Reviewing a minibinder against a mycobacterial STAS domain protein

The target, a STAS domain-containing protein from Mycobacteriaceae: MPAEVRACSRHLATVVSVRGEVTAADVDAVVEQVRRFVLPDTAFVLDLSRLTDVAPEGAALLTVIDDDCAAAGVEWALVSGPAAEALLDEPIRDRLLPLVKSVADALHDFADAMTTRRSLLLPMLKRSA

The starting design, an 81-residue minibinder: SLEELEEALEAVKNYKSPEEYEELKKKFEKVKEIYEELVKKGYKYKRAAKLLEAAEKAKKAGNPEAFVYFFRNFLVVLLSN

The site spanned the target's helical stretch from D66 to A71, the loop from G73 to E75, residues D94 to P98, and a helical region from D109 to L125. The binder met it mainly with its fourth helix. All structures and binding outcomes here were computed, and none was measured. Each candidate was made from, and compared with, the best design so far, called the template. Changes always refer to binder residues.

The first candidate was A49E+Y69R+N73R. In helix 4, Y69 had hydrogen-bonded to target D66 and the backbone of R95, and N73 had grazed target A70; A49 had no steady contact. It outperformed the start in silico and became the template. R73 formed salt bridges with target D66 and D67, while E49 and R69 made no steady contact. Matching that acidic pair probably helped, though no change was tested alone.

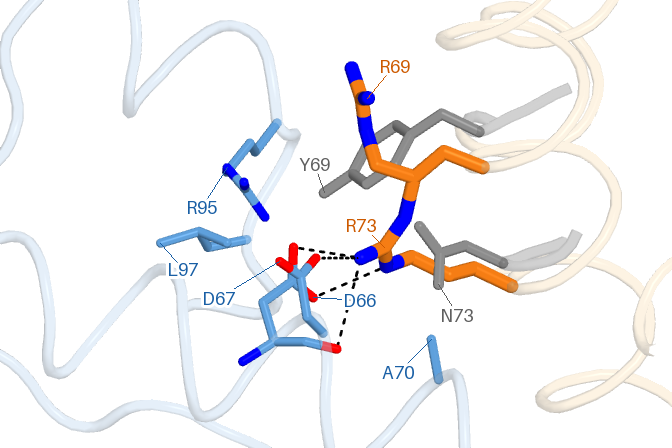
N73R and Y69R near target D66, D67 and R95, with old side chains gray, new ones orange and target residues blue. Only one of the repeated predictions is pictured each time, with dashes for its possible hydrogen bonds; the text goes by what most predictions agree on, which may be fewer bonds.

Next came L2F+L78E+N81D. L2 had rested on target L125 and L78 on L121, while the terminal N81 had brushed M114 and R117. This candidate underperformed severely in silico, with no reliable binding pose. Placing a carboxylate against a target leucine was a plausible cause, but an unproven one.

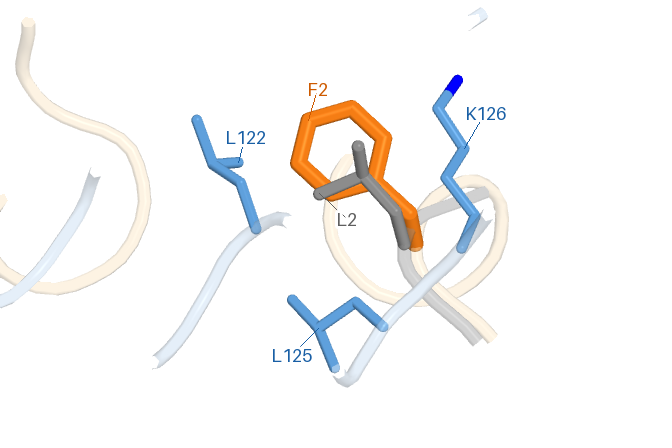
L2F beside target L122, L125 and K126.

A54V+S80D+N81E altered residues that had only skimmed the target: A54 at L96, S80 at G73 and R117, and N81 at M114 and R117. In silico it fell far below the template, and the model could not place it confidently. The acidic tail may have been repelled by target E75.

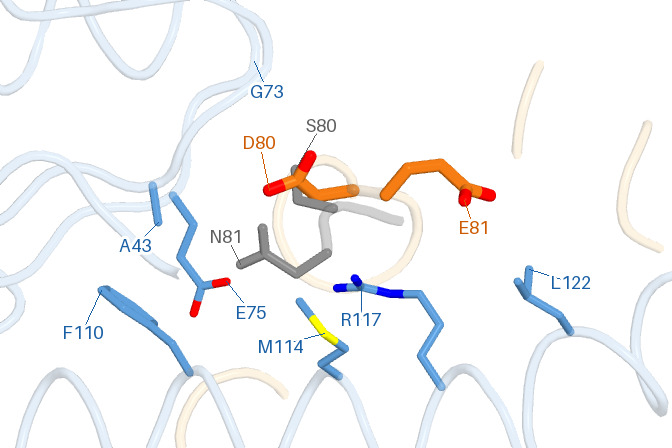
S80D and N81E near target G73, E75, M114 and R117.

L9K replaced a helix 1 leucine that had no steady target contact. It outperformed the template in silico by a wide margin and was carried forward. K9 made no steady contact either, so the contacts did not explain the gain.

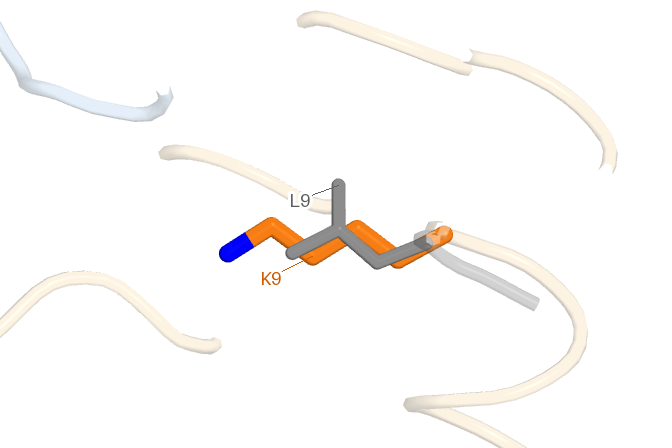
L9K, with no target residue close enough to draw.

R69A+R73N+L78F changed helix 4, where R69 had grazed target R95, R73 had paired with D66 and D67, and L78 had leaned on L121. The result was a large underperformance in silico. F78 still reached target L121, but A69 had no steady contact and N73 only brushed D66 and A70. The missing salt bridges were the likeliest explanation.

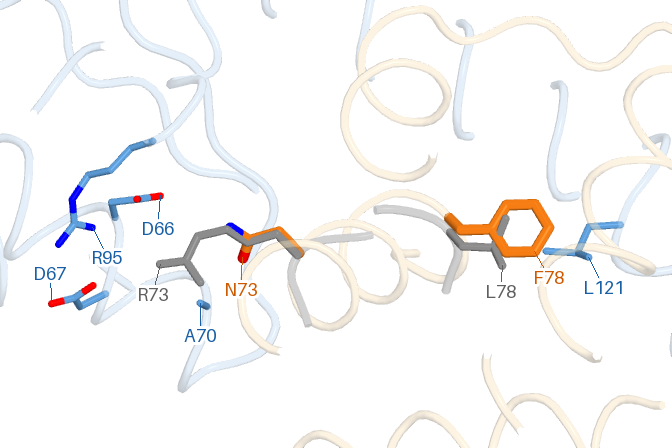
R73N and L78F with target D66, D67, A70 and L121.

E6K reversed a charge in helix 1, at a position without steady target contact. It performed about level with the template in silico and was not kept. K6 also stayed clear of the target, so added positive charge did not appear to help by itself.

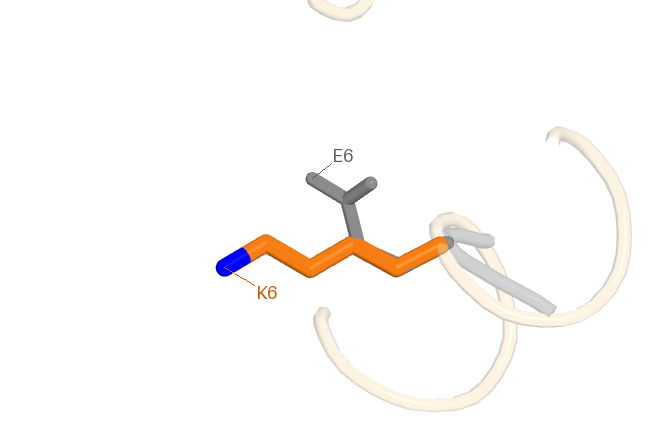
E6K, with no target residue within drawing range.

In Y35V+F70Y+R73L+N81Q, F70 had lain against target R95 and L96, R73 had held the acidic pair, N81 had made only glancing contacts, and Y35 no steady ones. The combination underperformed heavily in silico. L73 kept only the packing on target A70, and Y70 traded R95 for a hydrogen bond to the D94 backbone. Although R69 picked up a salt bridge to target D66, it apparently could not make up for the other changes.

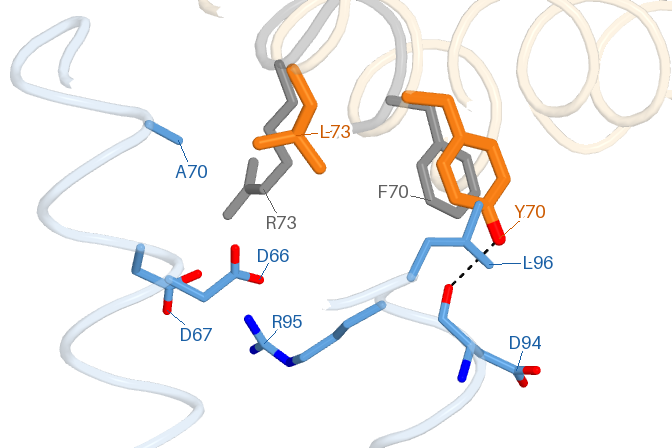
R73L and F70Y near target D66, D67, D94 and L96.

Y15F+F70Y+N81Q revisited F70, on target R95 and L96, and the lightly engaged N81, along with a loop tyrosine that had no steady contact. It underperformed in silico. Y70 again bonded to the target's D94 backbone and left R95, while Q81 made a backbone hydrogen bond to R117. These new bonds did not translate into a better predicted outcome.

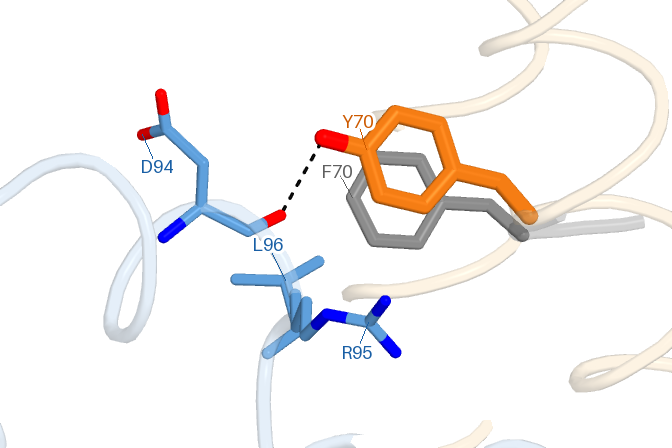
F70Y beside target D94, R95 and L96.

K41V+Y43F+V77K+L79T followed. K41 had touched target M124, Y43 had covered T116 and L121, V77 had packed on E75 with a backbone bond to R117, and L79 had grazed R117. In silico, the template far outperformed it. V41, F43 and T79 kept similar contacts. K77 formed a salt bridge with target E75 but sat near the like charge of R117, and binder Y45 lost its hold on E75. The lysine may have cost more than it supplied.

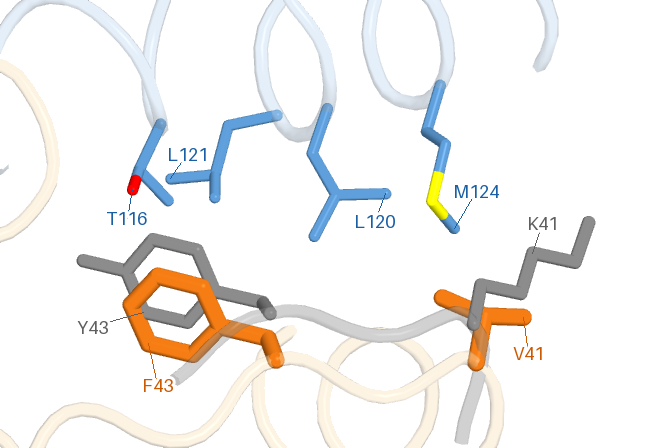
Y43F and K41V against target T116, L121 and M124.

G62N+F70Y+N81Q changed a loop glycine with no steady contact, together with F70 on target R95 and L96 and the loosely touching N81. This one underperformed in silico. Y70 made the same exchange of target R95 for D94, and binder Y45 and V77 lost packing on A113 and E75, respectively. The hydroxyl may have shifted the binder, although F70Y was never separated from N81Q.

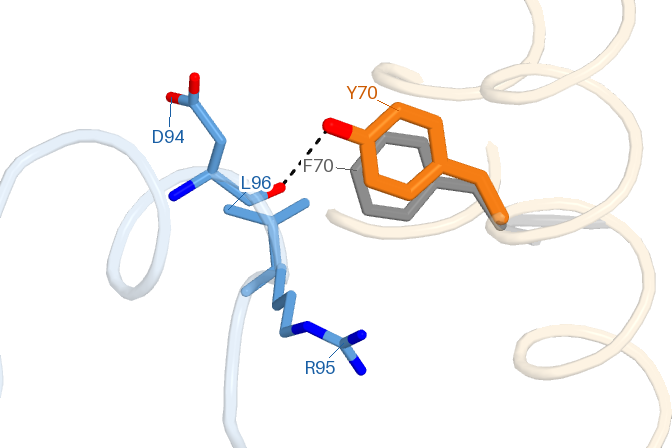
F70Y with target D94, R95 and L96.

In L38Y+G42L+S80Y, L38 of helix 2 had packed against target L121, M124 and L125, G42 had skimmed L120, and S80 had made a backbone bond to R117. A steep underperformance in silico followed. Y38 lost both target leucines, L42 reached M124, and Y80 spread over D41 to A43 and E75. The bulkier side chains probably displaced existing packing, as binder K41, Y43 and Y45 all lost contacts.

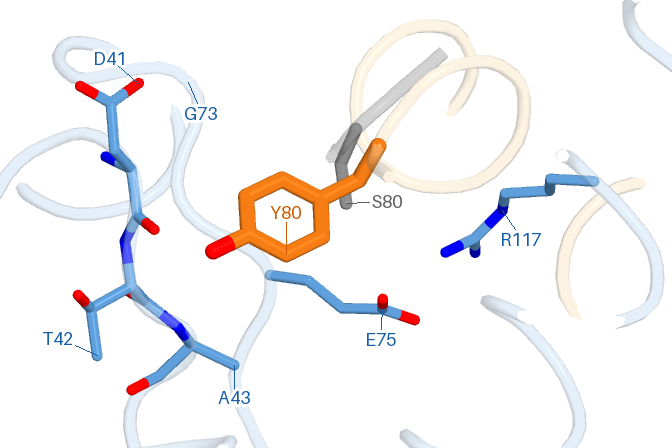
S80Y near target D41, T42, A43, E75 and R117.

N81H replaced the terminal residue, which had brushed target D41, M114 and R117. The in silico outcome was essentially unchanged, and the template stayed. H81 likewise only grazed target M114 and R117, suggesting that this side chain contributed little.

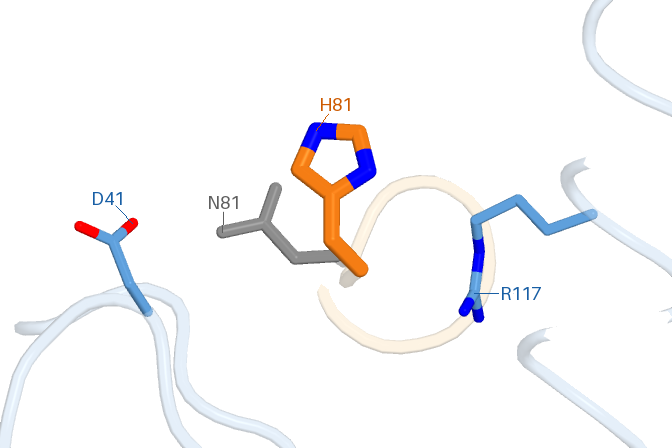
N81H near target D41 and R117.

S80D was then tried alone, at the serine with the backbone bond to target R117. It underperformed sharply in silico. D80 lost that bond, and further away binder R73 lost its salt bridge to target D67 and binder R47 its bond to the L96 backbone. Repulsion from target E75 may have unsettled the pose. This change could also have accounted for the earlier result with A54V+S80D+N81E.

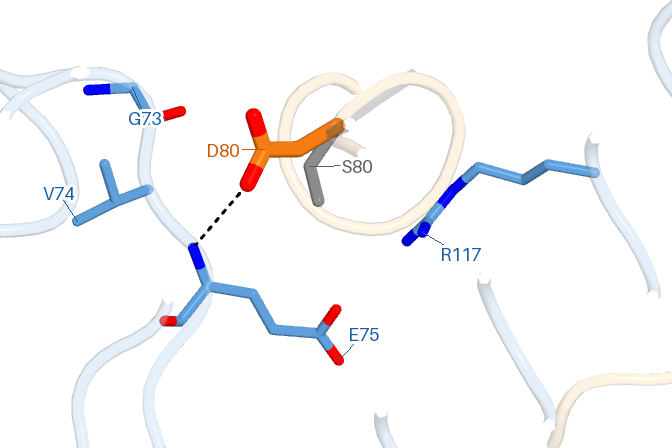
S80D beside target G73, V74, E75 and R117.

L52F+A61E+V76I+S80A combined helix 3 positions lacking steady contact with V76, which had packed on target G73 and V74, and S80, bonded through its backbone to R117. It outperformed the template in silico and replaced it. I76 extended its packing to target A70, and A80 packed on E75 while keeping the R117 bond. F52 and E61 made no steady contact. A snugger nonpolar fit was a reasonable explanation, though no single change could be credited.

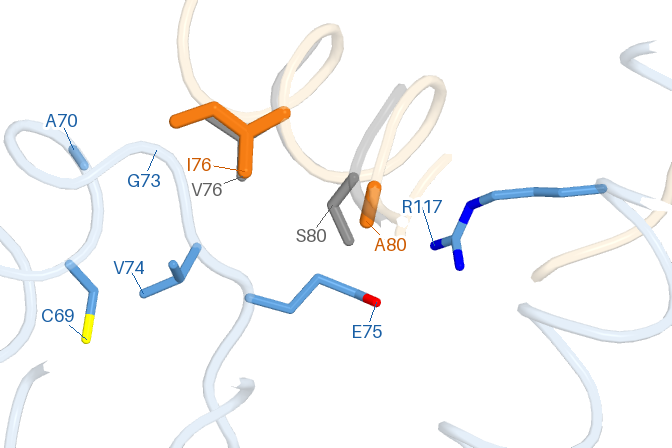
V76I and S80A against target A70, G73, E75 and R117.

F70L swapped the ring lying on target R95 and L96 for a branched chain. In silico it underperformed by a large margin. L70 kept only target L96, and binder R47 and R73 lost their bonds to the backbones of L96 and D66, respectively. Since tyrosine had also lost R95, the site seemed to suit a plain phenyl ring rather than any hydrophobic group.

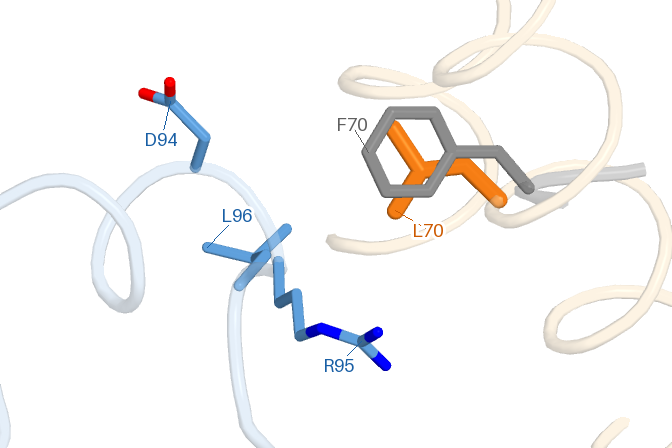
F70L beside target D94, R95 and L96.

In E37Q+L38A+Y45G+L79T, E37 had grazed target M124, L38 had packed on L121, M124 and L125, Y45 had bonded to E75 and touched A113, and L79 had brushed R117. The candidate roughly matched the template in silico and was not adopted. G45 had no steady contact and A38 kept only target M124, but Q37 now packed on M124 and binder I34 on L125. Either these compensated, or the lost contacts had mattered little.

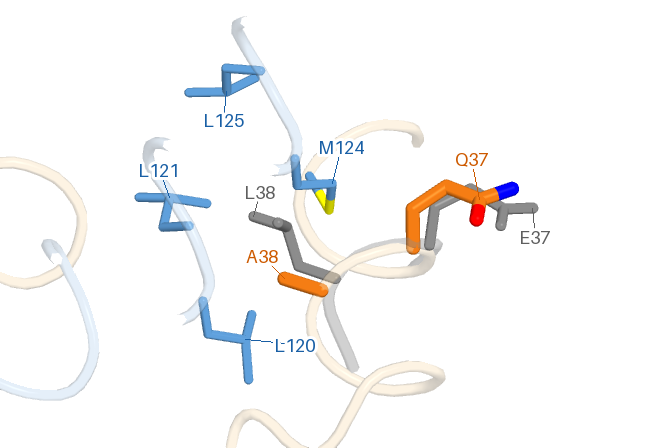
L38A and E37Q near target L121, M124 and L125.

The best design carried L9K+A49E+L52F+A61E+Y69R+N73R+V76I+S80A and far outperformed the start in silico, with a confidently predicted interface. Its sequence: SLEELEEAKEAVKNYKSPEEYEELKKKFEKVKEIYEELVKKGYKYKRAEKLFEAAEKAKKEGNPEAFVRFFRRFLIVLLAN

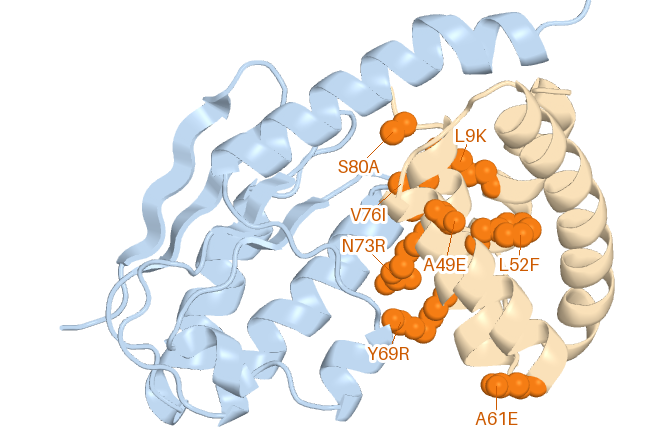
The final complex, with the target pale blue, the binder pale orange and changed side chains as orange spheres.

Overall, the predictions favored a binder anchored by helix 4 and its tail. They favored arginine at binder position 73 for target D66 and D67, phenylalanine at 70 against R95 and L96, and isoleucine at 76 over A70, G73 and V74. Positions 77 and 78 were best left as valine and leucine, and position 80 small and uncharged, with all of them making backbone bonds to target R117. Binder R47 held the target's L96 backbone, while L2, L5, L38 and Y43 covered the hydrophobic surface from L121 to L125. Lysine at 9 was strongly favored for reasons the contacts did not reveal.

The clearest things to avoid in the predictions were aspartate at binder position 80 and leucine at 70. Removing R73, adding charge at 77 or 78, and placing tyrosine at 38, 70 or 80 also accompanied losses, but only in combination with other changes. Positions 6 and 81 tolerated their single substitutions, and 38 and 45 tolerated smaller residues in one combined candidate.